# Side-chain edits in a minibinder against a DUF3757 protein

Target, a DUF3757 domain-containing protein from Enterobacterales: MKKIVTMIIVASSLGFSLTSQATENCPALNKIAGASGVFRADGINGEWRGVLQGIIAEKAALQSFEMVLAIQESQTAPSKFQHCTYLVDDDKTLDMKFVLKNENEREFTIQTVGNLWKKEDGPFGLIYDACEKTAPENCIFTVDH

Starting design, a 63-residue minibinder with three helices: MTKRERRKAEKVAREVLEILRENPGAEPESALEEVIMEHFGDLISPPFNVMRGARELIREALQ

In silico complex, binder last:
Amino acid sequence: MKKIVTMIIVASSLGFSLTSQATENCPALNKIAGASGVFRADGINGEWRGVLQGIIAEKAALQSFEMVLAIQESQTAPSKFQHCTYLVDDDKTLDMKFVLKNENEREFTIQTVGNLWKKEDGPFGLIYDACEKTAPENCIFTVDH
Amino acid sequence: MTKRERRKAEKVAREVLEILRENPGAEPESALEEVIMEHFGDLISPPFNVMRGARELIREALQ
């Protein structure tokens, strides 16, 4: 009833979901389990996964969090999540991807949370949304539905 | 930035500067986009640090 009234007579469509979205963040190093170049961590609504290949990768450990990246295809496009990146050694990084619990999701967009994310121009009109130089838990986002 | 990313950024910057030298009217960002396409193809996912590093090197060389 109220939604019908608001669509016709009153106030903005309040049909928005009013439930709070769970936040996600890049996993802290001590939350990442790794063996033989395969790395995993729990998220709230998904799982972090990364695979490091090669002879050195089989012995590698993560040393530090570097950054998280999402990409807008234009100034008005939503930000498509890419990965959280960790330093393995001075020559290699590991990208950890987030796999949503909905097994049919391949790509997803996010809303960045807080003021630590910065925009930087990419090539061809792309916009890089990045969070770096902070603890991974501070690089917070919500997943769009 | 890793050593590998730095080496890639240096290679990209050198190729851009060569284009600019051979084509004095070319725009640096357009040349950068062309070199990135040659090395990485789909630009939706190019390495962030390589782009940032290359831009810095190009800017320094053009000062």

The site spans several target strands and their loops. Binder helix 1 meets the target's acidic Asp90 and Asp91, while helix 2 lies against the rings of Pro123 and Phe124. Helix 3 and the loop before it face a largely nonpolar target surface that includes Met67, Ile71 and Tyr128, with acidic Glu120 and Glu132 nearby.

All structures and binding effects described here are computed, not measured. Each variant is ranked against the baseline, the best design so far, and an edit is carried forward only when its variant becomes the new baseline.

## 1. R7M

Binder Arg7, in helix 1, forms a salt bridge with target Asp91. With methionine in its place, predicted binding is reduced. The variant cannot be placed reliably on the target, so its contacts are unknown. Methionine is long but uncharged, which suggests that the charge pairing is what matters.

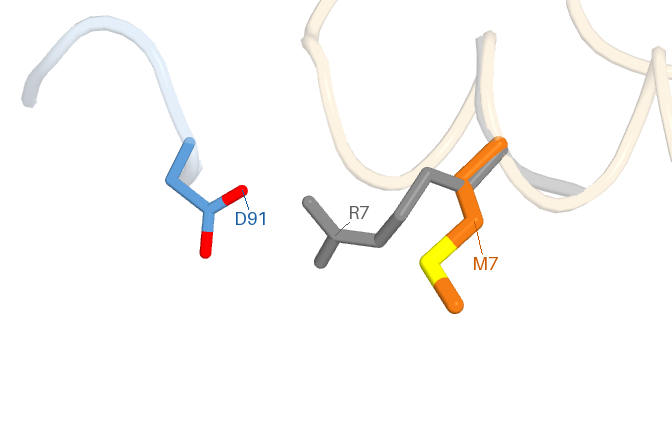
R7M beside target Asp91, with the old side chain in gray, the new one in orange and the target in blue. These views use one predicted model apiece and draw its polar contacts as dashes; the text counts only contacts that most of the models share.

## 2. R4S

Serine replaces binder Arg4, a helix 1 residue that makes a salt bridge and a backbone hydrogen bond with target Asp91 while sitting near the like-charged target Lys92. The predicted effect is negative, and no dependable bound structure emerges. Losing the attraction to Asp91 probably outweighs any relief from repulsion by Lys92.

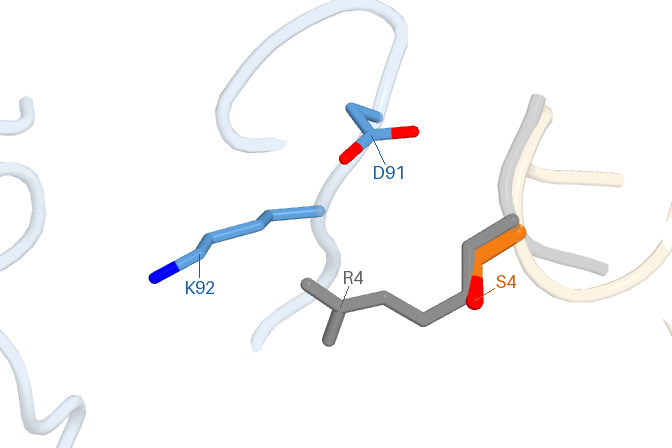
R4S overlaid on the baseline pose, with target Asp91 and Lys92.

## 3. R4W

The same Arg4, paired with target Asp91, now becomes tryptophan. This variant underperforms in silico, and its position on the target is uncertain. Since small and large neutral residues both fall short, charge is a likelier requirement than size.

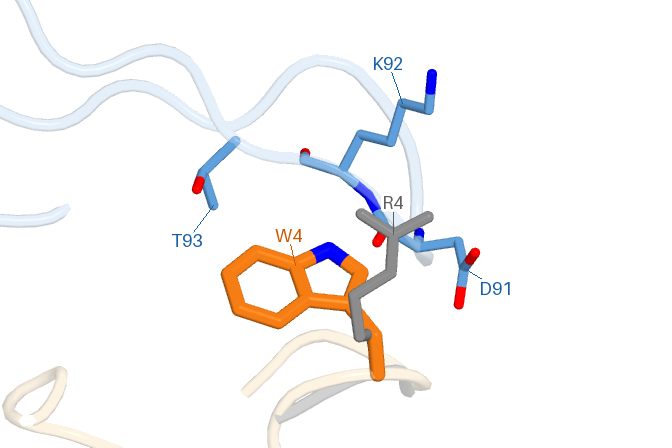
R4W overlaid on the baseline pose, with target Asp91, Lys92 and Thr93.

## 4. E29R

This edit reverses the charge of binder Glu29, which only grazes target Gly122 and Pro123 from helix 2. Predicted binding is essentially unchanged. Arg29 finds no lasting partner, although binder Met51 gains contact with target Tyr128. Position 29 seems too peripheral for its charge to matter.

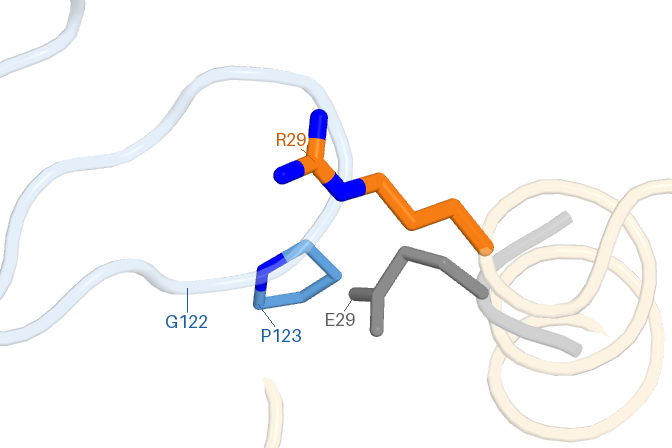
E29R near target Gly122 and Pro123.

## 5. E33K

One helical turn along, binder Glu33 rests against target Pro123 and Phe124 and hydrogen-bonds to the Phe124 backbone. Changing it to lysine reduces predicted binding and leaves the bound arrangement unresolved. A carboxylate can accept a hydrogen bond from a backbone NH and lysine's amino group cannot, so lysine may fit this spot less well.

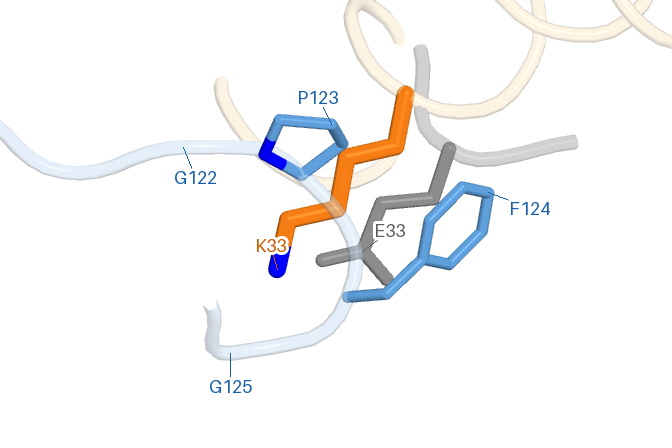
E33K with target Gly122, Pro123, Phe124 and Gly125.

## 6. S45A

Binder Ser45, in the loop before helix 3, brushes target Ile71 and Gln82. The alanine variant outperforms the baseline in silico. Ala45 settles against Ile71, while target Tyr128 gains a backbone hydrogen bond with binder Pro46 and contact with binder Met51. Removing a hydroxyl beside a nonpolar side chain plausibly lets the loop seat more closely. S45A joins the baseline.

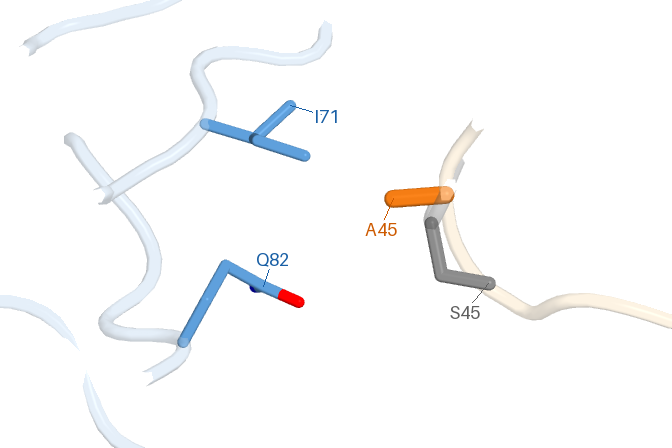
S45A beside target Ile71 and Gln82.

## 7. T2R

Near the binder's N-terminus, Thr2 lies against target Asp90, Asp91 and Lys92. Substituting arginine has a negative predicted effect. Arg2 touches target Glu66, Leu87 and Asp91 and forms a salt bridge with Glu66, but binder Lys3 loses its backbone hydrogen bond, packing and salt bridge with target Asp90. The new ion pair apparently does not repay the disturbance next door.

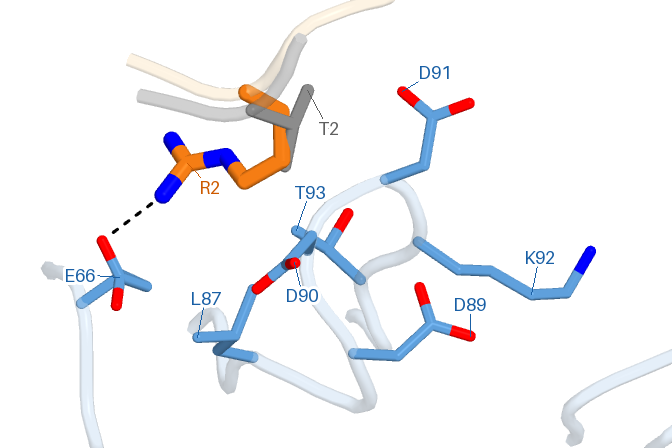
T2R with target Glu66, Leu87 and the stretch from Asp89 to Thr93.

## 8. R55L

Binder Arg55, in helix 3, hydrogen-bonds to the backbone of target Asp121 and Gly122. With leucine here, predicted binding stays about level. Leu55 and binder Leu32 meet target Pro123, and binder Glu29 gains packing and a hydrogen bond with target Phe124. Meanwhile, Phe124 loses its hydrogen bond with binder Glu33 and its contact with binder Ile36 and Met37. The gains and losses may roughly cancel.

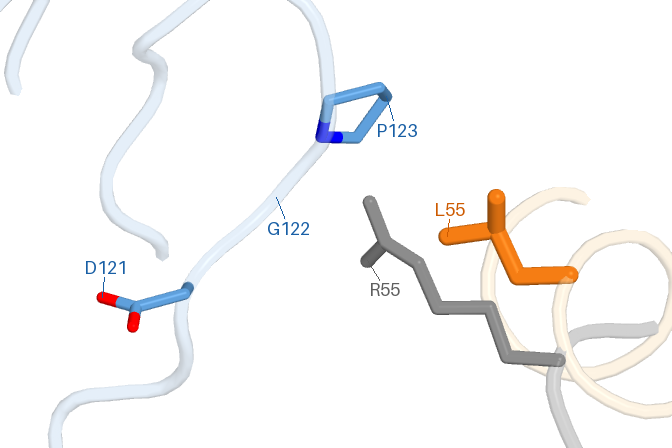
R55L beside target Asp121, Gly122 and Pro123.

## 9. I36Q

Glutamine replaces binder Ile36, which leans on target Phe124 from helix 2. Predicted binding is sharply reduced, with no trustworthy model of the complex. A polar amide is costly to remove from water and is probably a poor substitute for hydrocarbon against this ring.

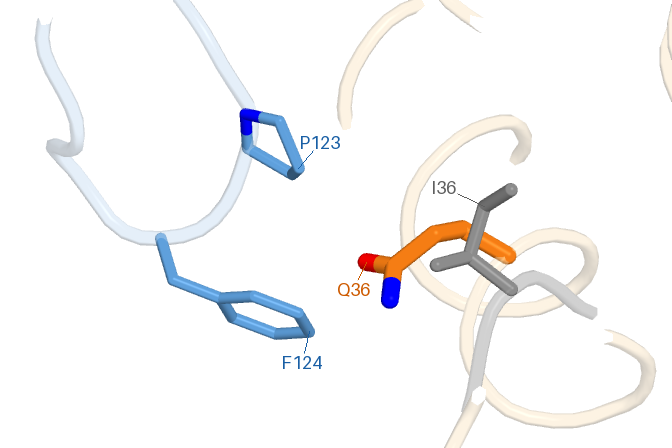
I36Q near target Pro123 and Phe124.

## 10. I36M

Binder Ile36, against target Phe124, next becomes methionine. The predicted effect is strongly negative, and the contacts again cannot be assigned. Methionine is nonpolar, so polarity alone cannot explain this position. Both methionine and glutamine are longer and more flexible than isoleucine, which points to shape.

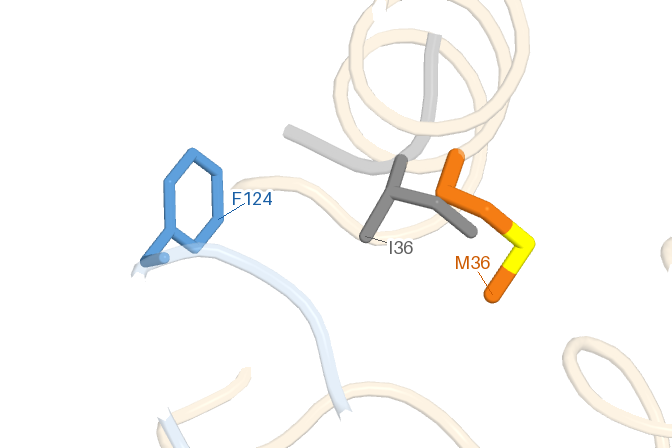
I36M beside target Phe124.

## 11. F48I

Binder Phe48, in helix 3, spreads across target Met67, Leu69, Glu120, Tyr128 and Ala130. With isoleucine, predicted binding is greatly improved. Ile48 keeps Met67, Glu120 and Tyr128 but gives up Leu69 and Ala130, and binder Arg52 now presses against Glu120. The contacts alone do not explain so large a gain, though a smaller side chain might let the helix sit with less strain. F48I is carried forward with S45A.

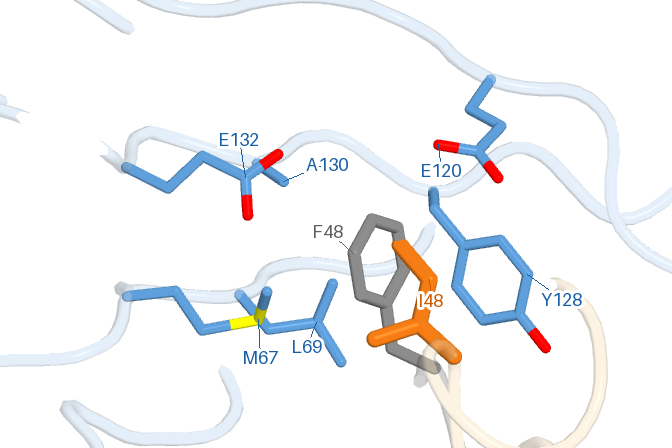
F48I among target Met67, Leu69, Glu120, Tyr128, Ala130 and Glu132.

## 12. I36L

Leucine takes the place of binder Ile36, still in contact with target Phe124. The predicted effect is positive. Leu36 reaches target Pro123 as well as Phe124. In the binder loop, Ile44 gains target Ile71 and Lys80, and Ala45 gains target Tyr128, while in helix 3 Ile48 loses target Glu120.

Unlike glutamine and methionine, leucine preserves a compact, branched hydrocarbon, and moving the branch outward appears to suit the target's rings. I36L enters the baseline.

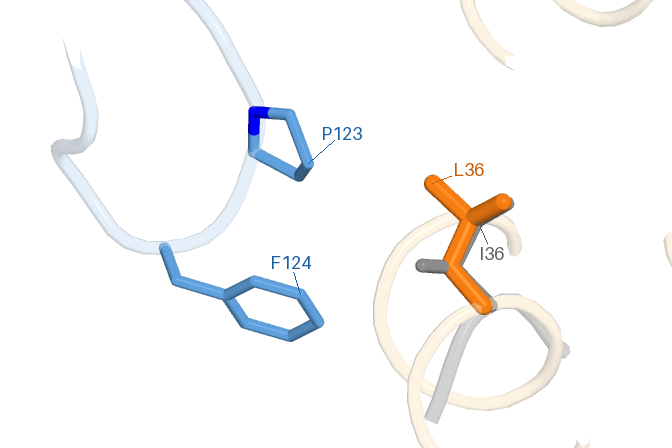
I36L beside target Pro123 and Phe124.

## 13. E33W

Tryptophan replaces binder Glu33, which contacts target Pro123 and Phe124 and bonds to the latter's backbone. The variant underperforms in silico. Trp33 lies on target Gly122 and Pro123 without that hydrogen bond. Binder Leu36 loses Pro123 and Phe124, and binder Pro46 also loses Phe124.

New contacts, from binder Met37 to Pro123 and from binder Met51 and Arg55 to target Glu120, do not compensate. Taken with E33K, this suggests that glutamate's size and polarity support the packing around Phe124.

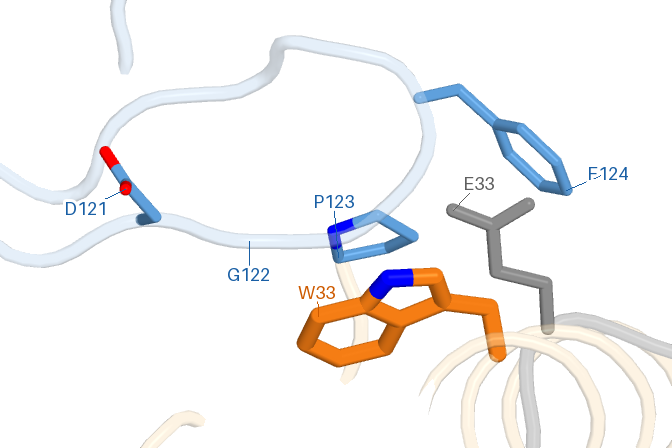
E33W with target Asp121, Gly122, Pro123 and Phe124.

## 14. M51K

Binder Met51, in helix 3, nestles against target Pro123 and Tyr128. Lysine here reduces predicted binding severely, and no convincing complex is obtained. The side chains have similar reach, so the likely cost is placing a charge in a nonpolar contact.

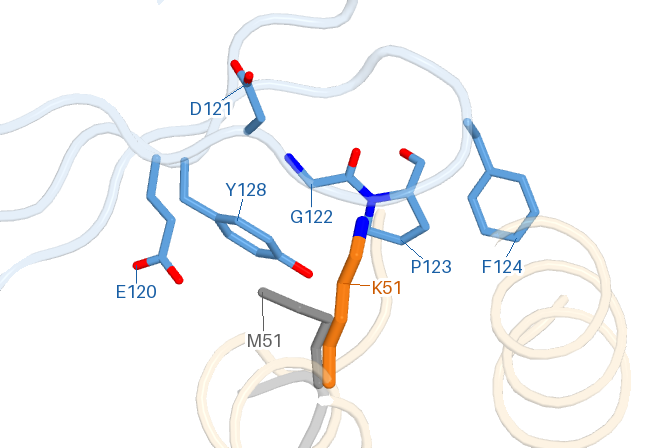
M51K overlaid on the baseline pose, with target Glu120 through Phe124 and Tyr128.

## 15. K3R

Binder Lys3, in helix 1, holds target Asp90 through packing, a salt bridge and a hydrogen bond between their backbones. Arginine leaves predicted binding about the same. Arg3 retains the packing and the hydrogen bond but lacks the salt bridge, which may therefore be the more dispensable interaction.

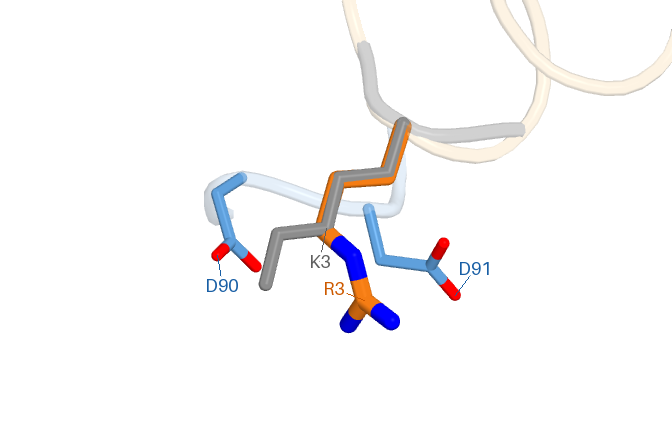
K3R beside target Asp90 and Asp91.

## 16. P46L

In the binder loop, Pro46 touches target Pro123 and Phe124 and makes a backbone hydrogen bond to target Tyr128. The leucine variant underperforms in silico by a wide margin. Leu46 keeps only Pro123, binder Leu36 loses Phe124, and binder Ile44 leaves target Ile71 and Lys80. Binder Leu43 does pick up Phe124, and binder Arg55 bonds to the backbone of target Gly122. Proline restricts the backbone, so the scattered losses suggest that it holds this loop in shape.

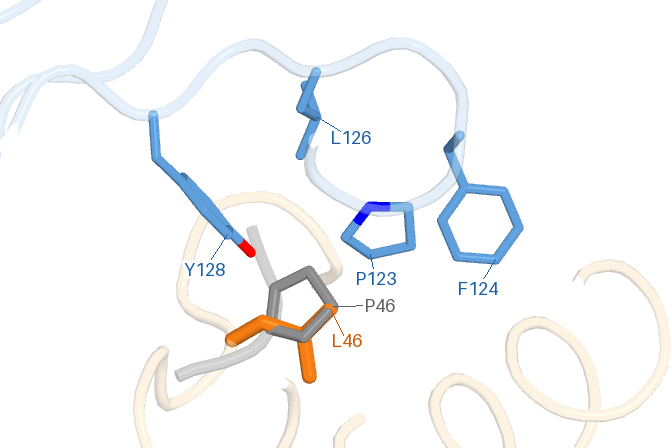
P46L with target Pro123, Phe124, Leu126 and Tyr128.

## 17. E56K

Binder Glu56, in helix 3, has no persistent contact with the target. Switching it to lysine has an essentially neutral predicted effect. Lys56 is equally unengaged, as expected for a position outside the interface.

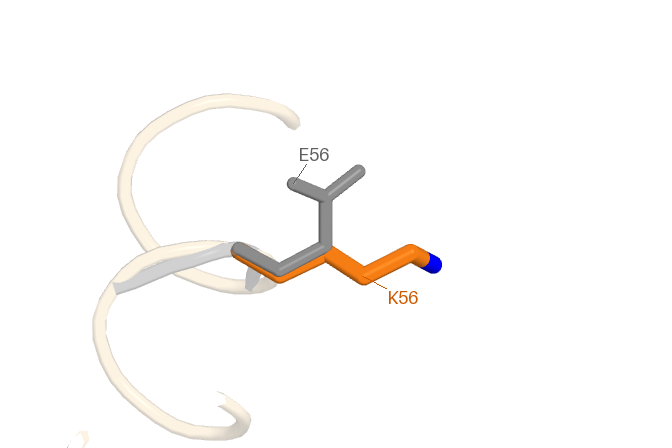
E56K, with no target residue near enough to be drawn.

## 18. R52H

Binder Arg52, in helix 3, lies along target Glu120 and forms salt bridges with it and with target Glu132. With histidine, predicted binding is greatly reduced, and the binding mode becomes uncertain. Histidine is shorter and mostly uncharged at neutral pH, so it probably cannot bridge these glutamates.

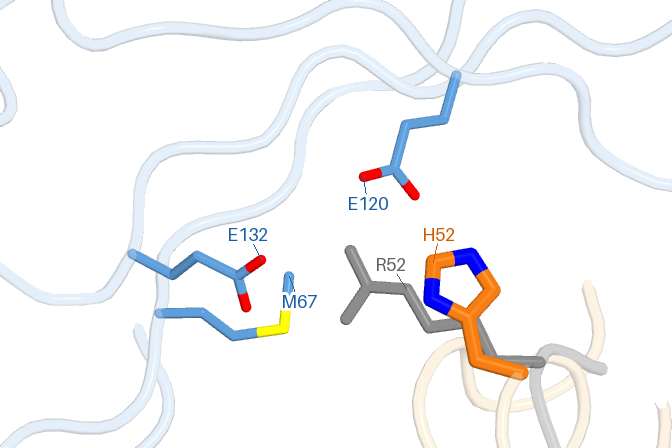
R52H near target Met67, Glu120 and Glu132.

## The top-ranked design

The best design in the series is variant 12, which carries I36L, S45A and F48I. It far outperforms the start in silico, and its interface is predicted with confidence.

Final sequence: MTKRERRKAEKVAREVLEILRENPGAEPESALEEVLMEHFGDLIAPPINVMRGARELIREALQ

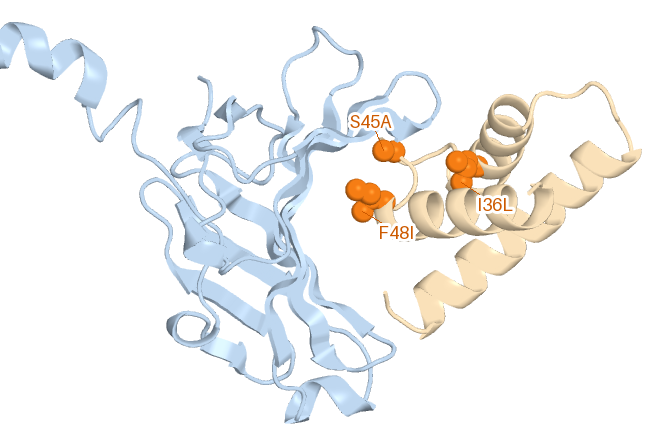
The final complex, with the target in pale blue, the binder in pale orange and the side chains changed by I36L, S45A and F48I as orange spheres.

## What this target wants from a binder

The predictions favor arginine opposite the target's acidic patches: binder Arg4 and Arg7 for Asp91, and binder Arg52 for Glu120 and Glu132. Either lysine or arginine serves at binder position 3, beside a small Thr2.

Across target Pro123, Phe124, Tyr128, Ile71 and Met67, they favor closely fitted nonpolar side chains. On the binder, these are leucine at 36, alanine at 45, a rigid proline at 46, isoleucine rather than phenylalanine at 48, and methionine at 51. Binder Glu33 adds a hydrogen bond to the target backbone, while positions 29, 55 and 56 tolerate the edits tried.

The predictions argue against neutralizing binder Arg4, Arg7 or Arg52, putting a charge at 51, or placing a long, flexible chain at 36. They also disfavor arginine at 2, lysine or tryptophan at 33, and leucine at 46. Judge each side chain by its effect on its neighbors as well as by what it touches.